# Substitutions in a nanobody against a YjjG family nucleotidase

The target is a noncanonical pyrimidine nucleotidase of the YjjG family, from Butyrivibrio.

Target sequence: MSKYKYLLFDIDDTLINFEKSFHNCAAKVLELGGCEITGRNVRRFKELNDIVWFSSGLEDIYEPYIKENYHRLYHKYVEDSLDKAINEFGLKGNYDDLMTCFNHSLGEEAHVNENAVKVLNILKDKYTLAVATNGLTIIQPYKLTKLPKVFDKIFISEEMNCMKPYPEYFKYITGYFNCQPEECLMIGDSLVNDIGGAGNSGIDSCYYNPGYLKKKAEIQPVYEIHDFVELLDIV

Starting nanobody, numbered sequentially along its chain: QVQLQESGGGLVQAGGSLRLSCKASGIIFRFYDMTWYRQAPGKERELVALIMSDGFTYTVDSVKGRFTISRDNVQNTVYLEMNNLKPEDTAVYYCNAEDEETDIEYWGQGTQVTVSS

Predicted complex (target, then binder):
């Protein structure tokens, strides 16, 4: 039926909703730091995080400086984001405790894509399932807390010292499974990192696009789905 | 003229349930974050649950799994479903509405919840 043996899933905005998960994280950090939990403060914390993320340059993944320093800059983004929140809200308490809460709560309190959970439980008996994620070793594993325990391996970019969309990242995965790229399907929401990365490495891609975002022609997924249950019709 | 009217409070035995309502008038309700607070005698007012204009919810750990916040943007009402009530839940419960853009906020007058052992 399917030529695929290995299904690779991104986490953020594929298996979990990042913004809603961040709201949960923000509430936990505000509470720990002695700040009132309000919609205003939660929303503002997310805004501060976004400001730091976009000024970090991390989205410019093909810039040589970013490629060479990706995980160091990612650590800095996390630290700067928390530092801005501490300063803006006057958060009190032990810095290491606040940082631990910040690093872990996003995943531990994640807002899960329920249709993805249904699909993963069906596919686990037919395919080898794995996670392919850019991020930090101290953060990414917690994002699986509320997901079913169905993944054979979690490929975290920091642990591998390489990242999507670069070929080294995907070559590590096919080497790990001792498989051909044609046996893999990458499912994700990032045109550059997931779809472009997979395509450049000879791996078929499935673009998860629940928002029906318009795209330019330069990055073409093999498949596009808008609801995760549609993946069952592909594989 | 903005008005928040809480209702649904009362006396209940431990293990029982109550549903609080807060009806809003004089605001464009769908643009407001809605929050339930409570205040027991001699204690500081504390957060119970938050529902933001976009539907995100947060419930404090002490009532997580027992209390559920929800909203009806057609009826301009926020609800707090309280289950498995305990004596320590005894308090006056207040509804708060805060504009997501301007931070202007309004408070209800409160409704008493009393949980007997």
């Amino acid at each position: 039926m399917s030529k695929y043996k290995y299904l690779l899933f991104d986490i953020d905005d594929t298996l979990i909703n990042f913004e809603k998960s961040f709201h949960n994280c923000a509430a936990k950090v505000l509470e720990l730091g002695g700040c009132e939990i309000t919609g205003r403060n939660v929303r503002r914390f997310k805004e501060l995080n976004d400001i730091v993320w976009f000024s970090s340059g991390l989205e410019d993944i093909y810039e040589p400086y970013i490629k060479e320093n990706y995980h160091r800059l990612y650590h800095k983004y996390v630290e700067d984001s928390l530092d801005k929140a501490i300063n803006e809200f006057g958060l009190k308490g032990n810095y290491d405790d606040l940082m631990t809460c910040f690093n872990h709560s996003l995943g531990e309190e994640a807002h899960v894509n329920e249709n993805a959970v249904k699909v993963l439980n069906i596919l686990k008996d037919k395919y080898t399932l794995a996670v392919a994620t850019n991020g930090l070793t101290i953060i990414q594993p917690y994002k699986l807390t509320k997901l079913p325990k169905v993944f054979d391996k979690i490929f975290i970019s920091e642990e591998m010292n390489c990242m999507k969309p670069y070929p080294e990242y995907f070559k590590y995965i096919t080497g790990y499974f001792n498989c051909q790229p044609e046996e893999c399907l990458m499912i994700g929401d990032s045109l550059v990192n997931d779809i472009g990365g997979a395509g450049n490495s000879g791996i078929d891609s499935c673009y998860y696009n629940p928002g029906y975002l318009k795209k330019k022609a330069e990055i073409q997924p093999v498949y596009e789905i808008h609801d995760f249950v549609e993946l069952l019709d592909i594989v | 003229q903005v008005q928040l009217q809480e209702s649904g409070g009362g006396l209940v035995q431990a293990g029982g349930s109550l549903r609080l309502s807060c009806k809003a008038s004089g605001i464009i309700f769908r643009f407001y974050d809605m929050t339930w607070y409570r205040q027991a005698p001699g204690k500081e007012r504390e957060l119970v649950a938050l529902i933001m204009s976009d539907g995100f919810t947060y419930t404090v750990d002490s009532v997580k799994g027992r209390f559920t916040i929800s909203r009806d943007n057609v009826q301009n009402t926020v609800y707090l479903e309280m289950n498995n009530l305990k004596p320590e839940d005894t308090a006056v419960y207040y509804c708060n509405a805060e504009d997501e853009e301007t931070d202007i906020e309004y408070w209800g007058q409160g409704t008493q919840v009393t949980v007997s052992s």

All structures and outcomes here are computed predictions, judged at the binding interface, and none is measured.

## 1. M52Y/Y58V

In the binder's CDR2, Met52 rests against target Gly39, Val42 and Arg43, while Tyr58 covers target Ala27 and Ile37 and hydrogen-bonds to Glu31. Suppose M52Y/Y58V is introduced. What happens to binding?

It is predicted to weaken greatly, so the starting design remains the baseline. The mutant has no reliable placement on the target. A rigid ring may crowd position 52, and valine cannot keep the hydrogen bond at 58, so either could be responsible.

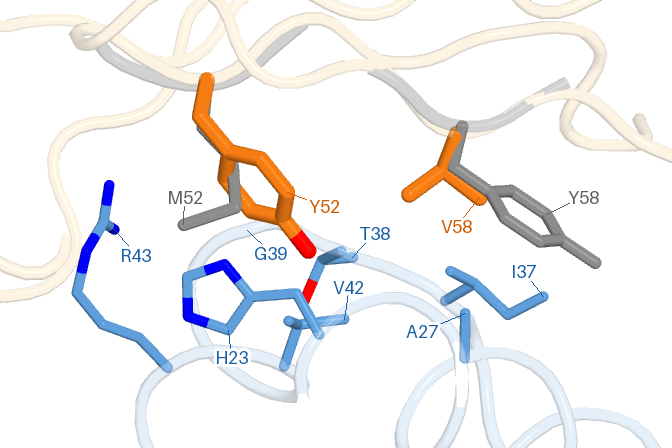
M52Y/Y58V laid onto the earlier design's pose near target Ala27, Ile37, Val42 and Arg43, with old side chains gray, new ones orange and target residues blue. Each close-up shows one of several predicted models, with close polar atoms joined by dashes; a bond that most other predictions lack is treated as absent in the text.

## 2. L50S/M52W/D103W

Binder Leu50 lies against target Thr38 and Gly39, Met52 against target Gly39, Val42 and Arg43, and CDR3's Asp103 against target Arg40. Is L50S/M52W/D103W a stronger or a weaker candidate?

Much weaker, the prediction says, and no convincing complex emerges. Serine may give up useful packing, or tryptophan may be too bulky at 52, but the three effects cannot be separated.

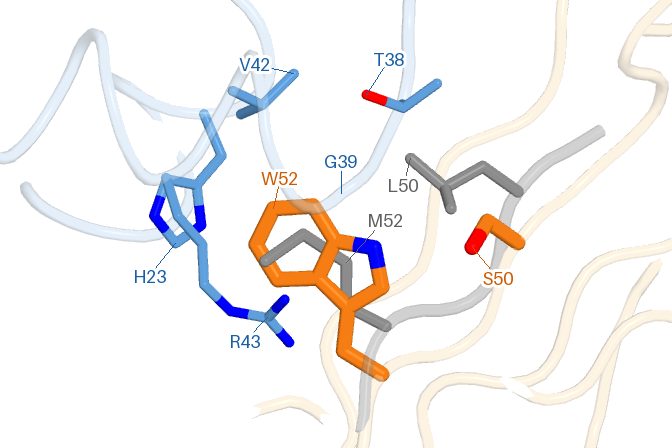
L50S and M52W beside target Thr38, Gly39, Val42 and Arg43.

## 3. D99H

Asp99, in the binder's CDR3, has no lasting contact with the target. Does D99H help or harm binding?

Neither, really, in the model, and the baseline stands. His99 only grazes target Arg40, and the backbone of binder Thr102 gains a hydrogen bond to that arginine. These additions seem too marginal to matter here.

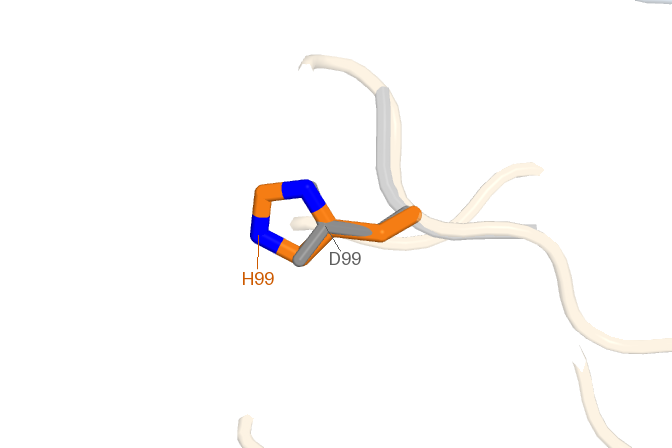
D99H, with no target residue close enough to draw.

## 4. F56V

Phe56, in CDR2, leans on His23 and Asn24 of a target helix. Does the F56V mutant retain less affinity than the baseline?

No, its predicted affinity is about the same, and it is not adopted. Val56 meets target Lys20 and His23, and the backbone of binder Asp54 gains a hydrogen bond to Lys20. The new contacts plausibly offset the loss of the ring.

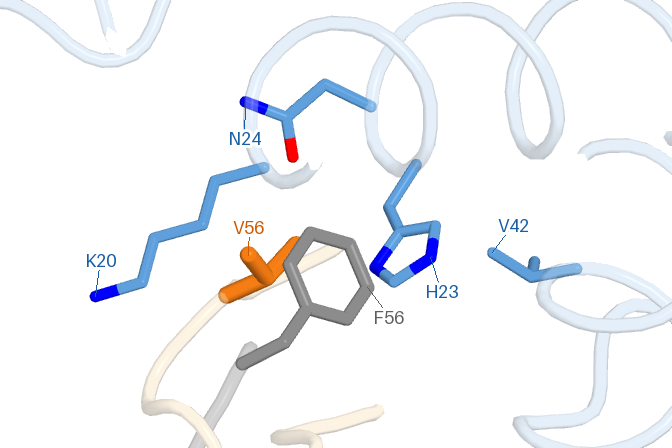
F56V near target Lys20, His23, Asn24 and Val42.

## 5. F31L

Phe31, in CDR1, does not consistently reach the target. Is binding diminished in the F31L mutant?

No, computed binding is essentially unchanged, and the baseline stays. Leu31 makes no steady contact either, which probably explains why exchanging these hydrophobic side chains matters so little.

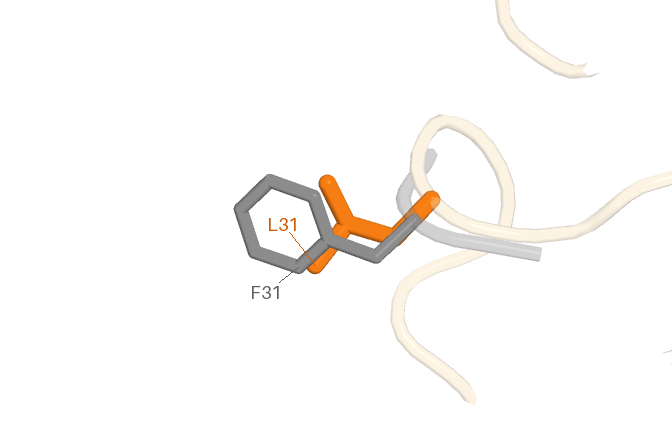
F31L, with no target residue within drawing range.

## 6. D33A/F56Y

Asp33, in CDR1, forms a salt bridge with target Arg43, and binder Phe56 touches target His23 and Asn24. Does D33A/F56Y gain or lose affinity?

It loses a great deal of predicted affinity, and its position on the target becomes uncertain. Since position 56 tolerates valine, removal of the charge at 33 is the likelier cause, although tyrosine's added hydroxyl cannot be excluded.

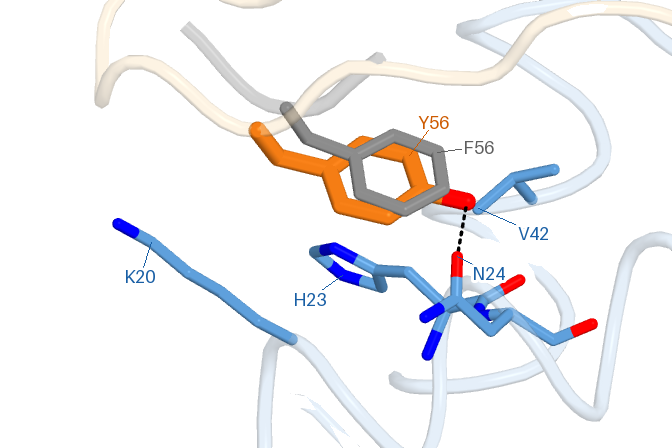
F56Y near target Lys20, His23, Asn24 and Val42.

## 7. M52E

Binder Met52 sits against the target helix bearing Gly39, Val42 and Arg43. Suppose M52E is introduced alone. What happens to binding?

It is expected to weaken sharply, with no dependable bound arrangement. Glutamate might look like a partner for the target's arginine, but the site appears to want nonpolar packing, and burying a carboxylate there would cost it its surrounding water.

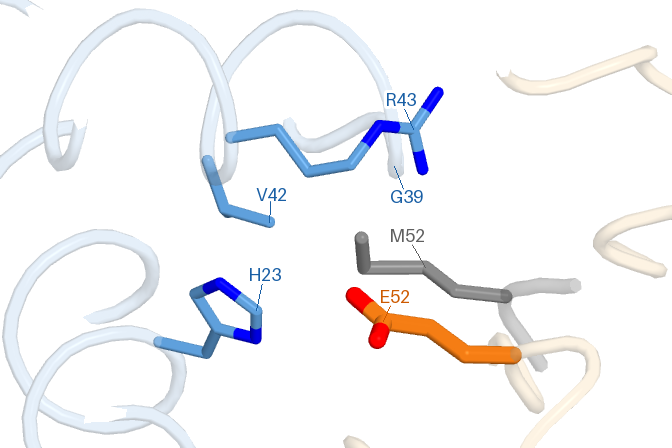
M52E among target His23, Gly39, Val42 and Arg43.

## 8. D33E/S53H

Binder Asp33 and Ser53 both hold target Arg43, through a salt bridge and a hydrogen bond respectively. Would D33E/S53H make a stronger or a weaker candidate?

Far weaker, it seems from the model, which cannot place it securely. The negative charge survives, but both side chains grow. The space around the arginine may demand a close fit that either substitution could spoil.

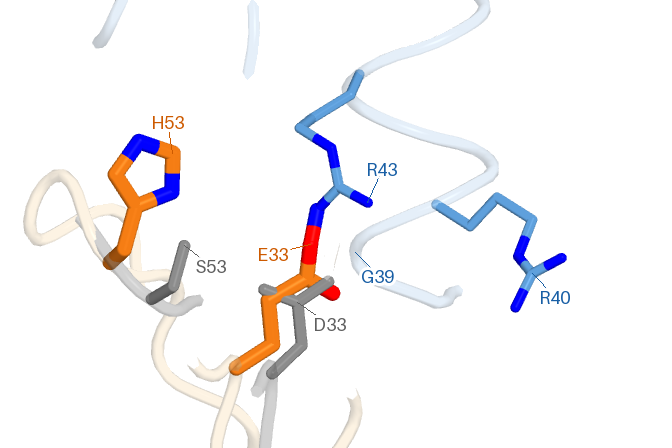
D33E/S53H beside target Gly39, Arg40 and Arg43.

## 9. Y58K/E98D/E100K

Binder Tyr58 contacts target Ala27, Glu31 and Ile37. In CDR3, Glu98 and Glu100 form salt bridges with target Arg40 and Arg43 respectively. Does Y58K/E98D/E100K help or harm?

It harms predicted binding severely, leaving no trustworthy complex. Lys100 may repel the target's arginine, Asp98 has a shorter reach, and Lys58 lacks a ring for packing. Any of these could contribute.

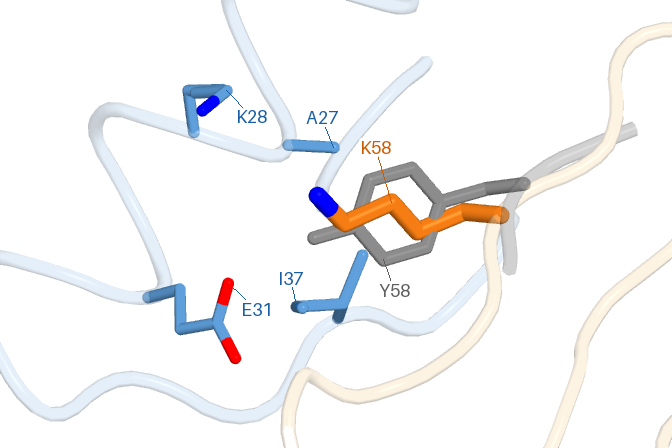
Y58K near target Ala27, Lys28, Glu31 and Ile37.

## 10. E101T/D103W

In CDR3, Glu101 has no stable target contact, while Asp103 lies against target Arg40. Does E101T/D103W retain less affinity than the baseline?

No, it is predicted to hold more, and it becomes the baseline. Thr101 stays off the target, and Trp103 packs against Arg40. An indole ring suits arginine's flat, charged group, though removing the charge at 101 may also help. The result suggests that D103W was not the main problem in mutant 2.

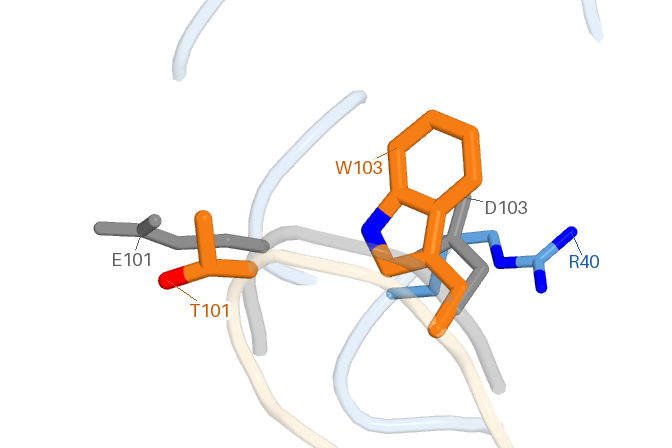
E101T/D103W with target Arg40.

## 11. D54N/F56V

In CDR2, Asp54 just brushes target His23, and Phe56 rests on target His23 and Asn24. Is binding diminished in D54N/F56V?

No, modelled binding is enhanced, and both substitutions are carried forward. Asn54 packs against target Lys20, bonds to it through the backbone and hydrogen-bonds to His23. Val56 touches the same pair, while binder Glu98 loses its salt bridge to target Arg40. F56V alone is neutral on the starting design, so the gain plausibly comes from the new amide or from the two substitutions together.

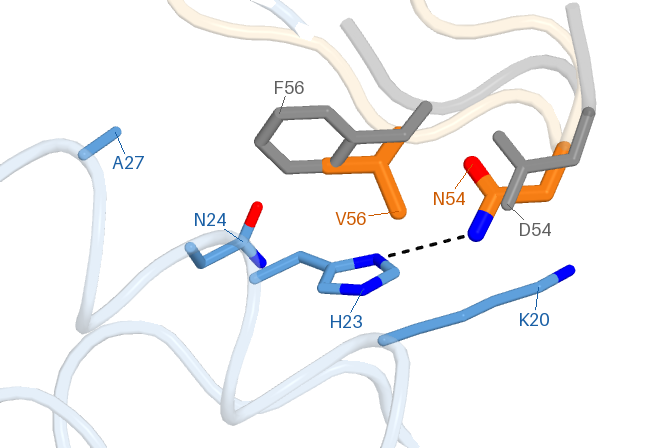
D54N/F56V near target Lys20, His23, Asn24 and Ala27.

## 12. Y58W

Binder Tyr58 lies across target Ala27, Glu31 and Ile37, with a hydrogen bond to Glu31. Does Y58W gain or lose affinity?

Neither; computed affinity is about level, and tyrosine stays. Trp58 covers target Ala27, Lys28 and Ile37 and keeps the hydrogen bond. The backbone of binder Asp61 also bonds to target Glu31, and binder Glu98 recovers its salt bridge, without net benefit. Either aromatic hydrogen-bond donor seems to serve.

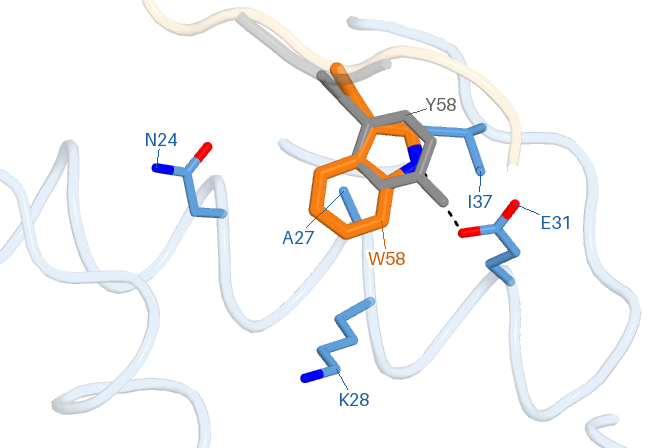
Y58W beside target Ala27, Lys28, Glu31 and Ile37.

## 13. D33I/L50I/T57Y

Binder Asp33 touches target Gly39 and pairs with Arg43. Binder Leu50 meets target Thr38, and binder Thr57 skims target Asn24. Suppose D33I/L50I/T57Y is introduced. What happens to binding?

It is predicted to fall steeply, and no clear binding mode remains. Isoleucine cannot form the salt bridge, which fits the other setbacks involving position 33, but branching at 50 or bulk at 57 could also interfere.

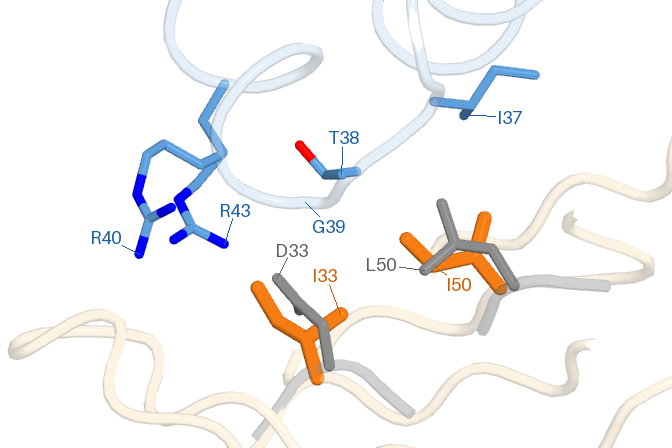
D33I and L50I near target Thr38, Gly39, Arg40 and Arg43.

## 14. D99H

Binder Asp99 still lacks a steady target contact, but its loop now carries Thr101 and Trp103. Is D99H on this baseline a stronger or a weaker candidate?

Much stronger, by prediction, and it becomes the baseline. His99 itself makes no lasting contact. Instead, framework Tyr37 gains packing on target Glu36, and framework Leu47 on target Glu36 and Thr38. The contacts do not show how position 99 causes this. An indirect effect on loop shape or charge is possible, and the contrast with mutant 3 suggests that it depends on the substitutions adopted since.

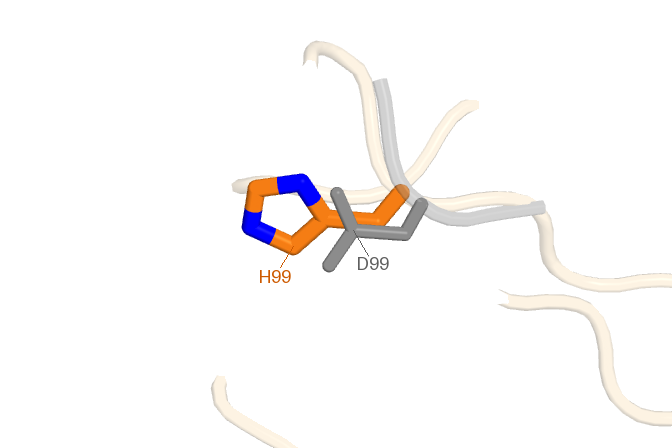
D99H, with no target residue near enough to show.

## 15. S53T/T57A/T102N

Binder Ser53 hydrogen-bonds to target Arg43, Thr57 scarcely reaches target Asn24, and CDR3's Thr102 has no regular contact. Does S53T/T57A/T102N help or harm?

It helps predicted binding, and all three join the baseline. Thr53 keeps the hydrogen bond, Ala57 remains marginal and Asn102 stays off the target, while binder Tyr58 loses its packing on target Glu31. These contacts do not explain the gain.

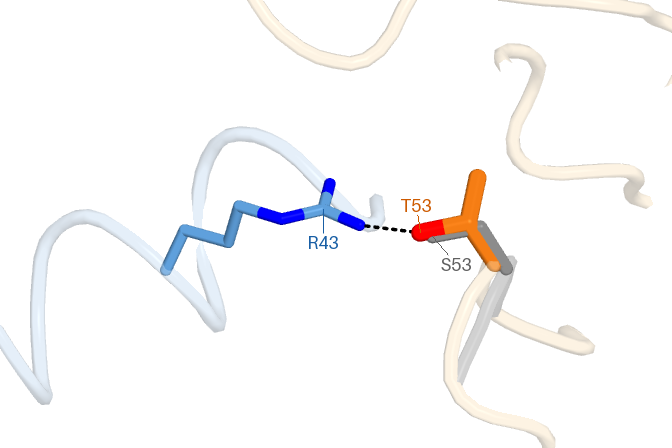
S53T with target Arg43.

## 16. N54G/W103D

Binder Asn54 engages target Lys20 and His23, and binder Trp103 lies against target Arg40. Does N54G/W103D retain less affinity than the baseline?

Yes, it is computed to retain less, and it is set aside. Gly54 keeps only the backbone bond to target Lys20. Binder Asp103 and Glu98 gain salt bridges to target Arg40, and the Asn102 backbone bonds to it too. However, Glu98 loses its bond to that arginine's backbone, and binder Asp33 its packing on target Gly39. The added charge pairs apparently fail to replace what the amide, the indole or both provide.

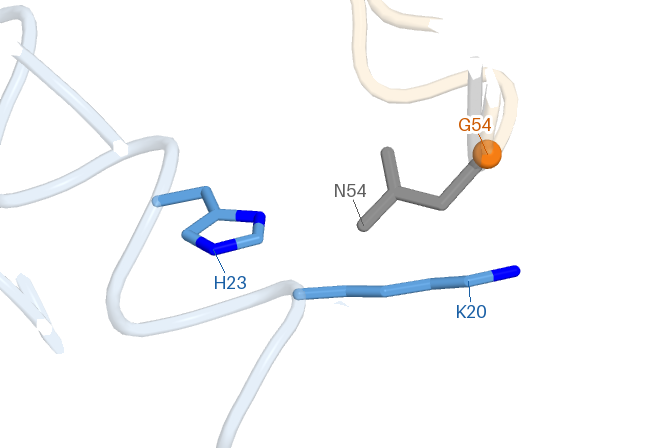
N54G beside target Lys20 and His23.

## 17. M52Y

Binder Met52 now nestles among target His23, Val42 and Arg43. Is binding diminished by M52Y alone?

Yes, predicted binding is greatly diminished, with no credible placement, and methionine stays. This isolates a substitution from mutant 1 and suggests that a rigid, polar-tipped ring fits poorly where the flexible methionine sits.

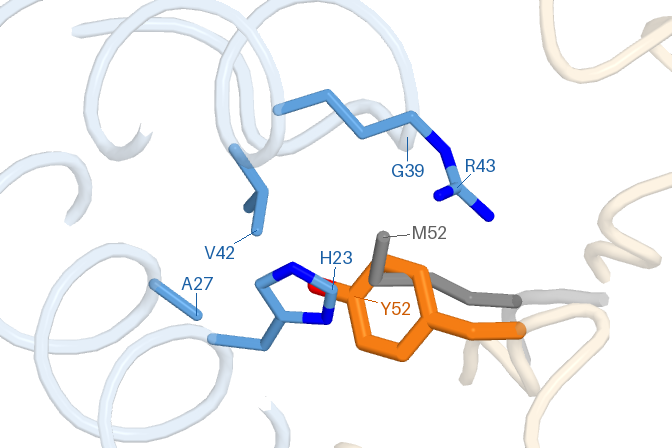
M52Y among target His23, Ala27, Gly39, Val42 and Arg43.

## What the predictions favor

The best design is mutant 15, which carries S53T/D54N/F56V/T57A/D99H/E101T/T102N/D103W. Its interface is confidently modelled, and it is predicted to bind far better than the start.

Its sequence: QVQLQESGGGLVQAGGSLRLSCKASGIIFRFYDMTWYRQAPGKERELVALIMTNGVAYTVDSVKGRFTISRDNVQNTVYLEMNNLKPEDTAVYYCNAEHETNWIEYWGQGTQVTVSS

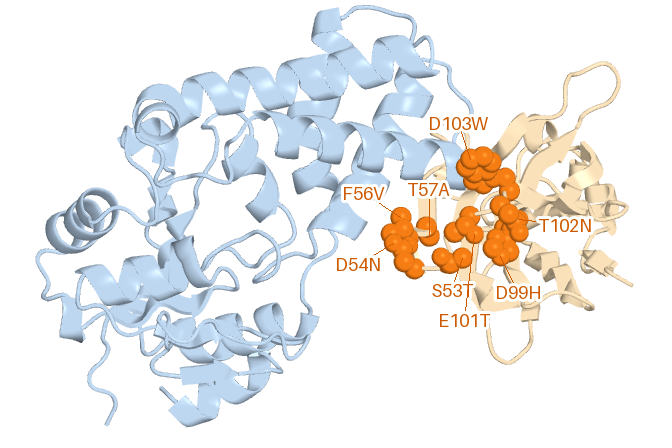
The whole final complex, with the target pale blue, the binder pale orange and side chains that differ from the start as orange spheres.

The predictions favor a binder that surrounds target Arg43 with Asp33, Glu100 and a small hydroxyl side chain at 53, next to a flexible, nonpolar Met52. Toward target Lys20 and His23, they favor Asn54 paired with Val56. Position 58 suits an aromatic residue that can hydrogen-bond to target Glu31, while binder Tyr37, Leu47 and Leu50 cover the target stretch from Glu36 to Gly39.

In CDR3, the favored combination places Trp103 against target Arg40 and replaces the noncontacting acids at 99 and 101 with histidine and threonine, although His99 helps only on the later baseline. The clearest things to avoid are a ring or a negative charge at 52. Replacing Asp33 or reversing the charge at 100 also looks risky, though those changes appear only alongside other substitutions.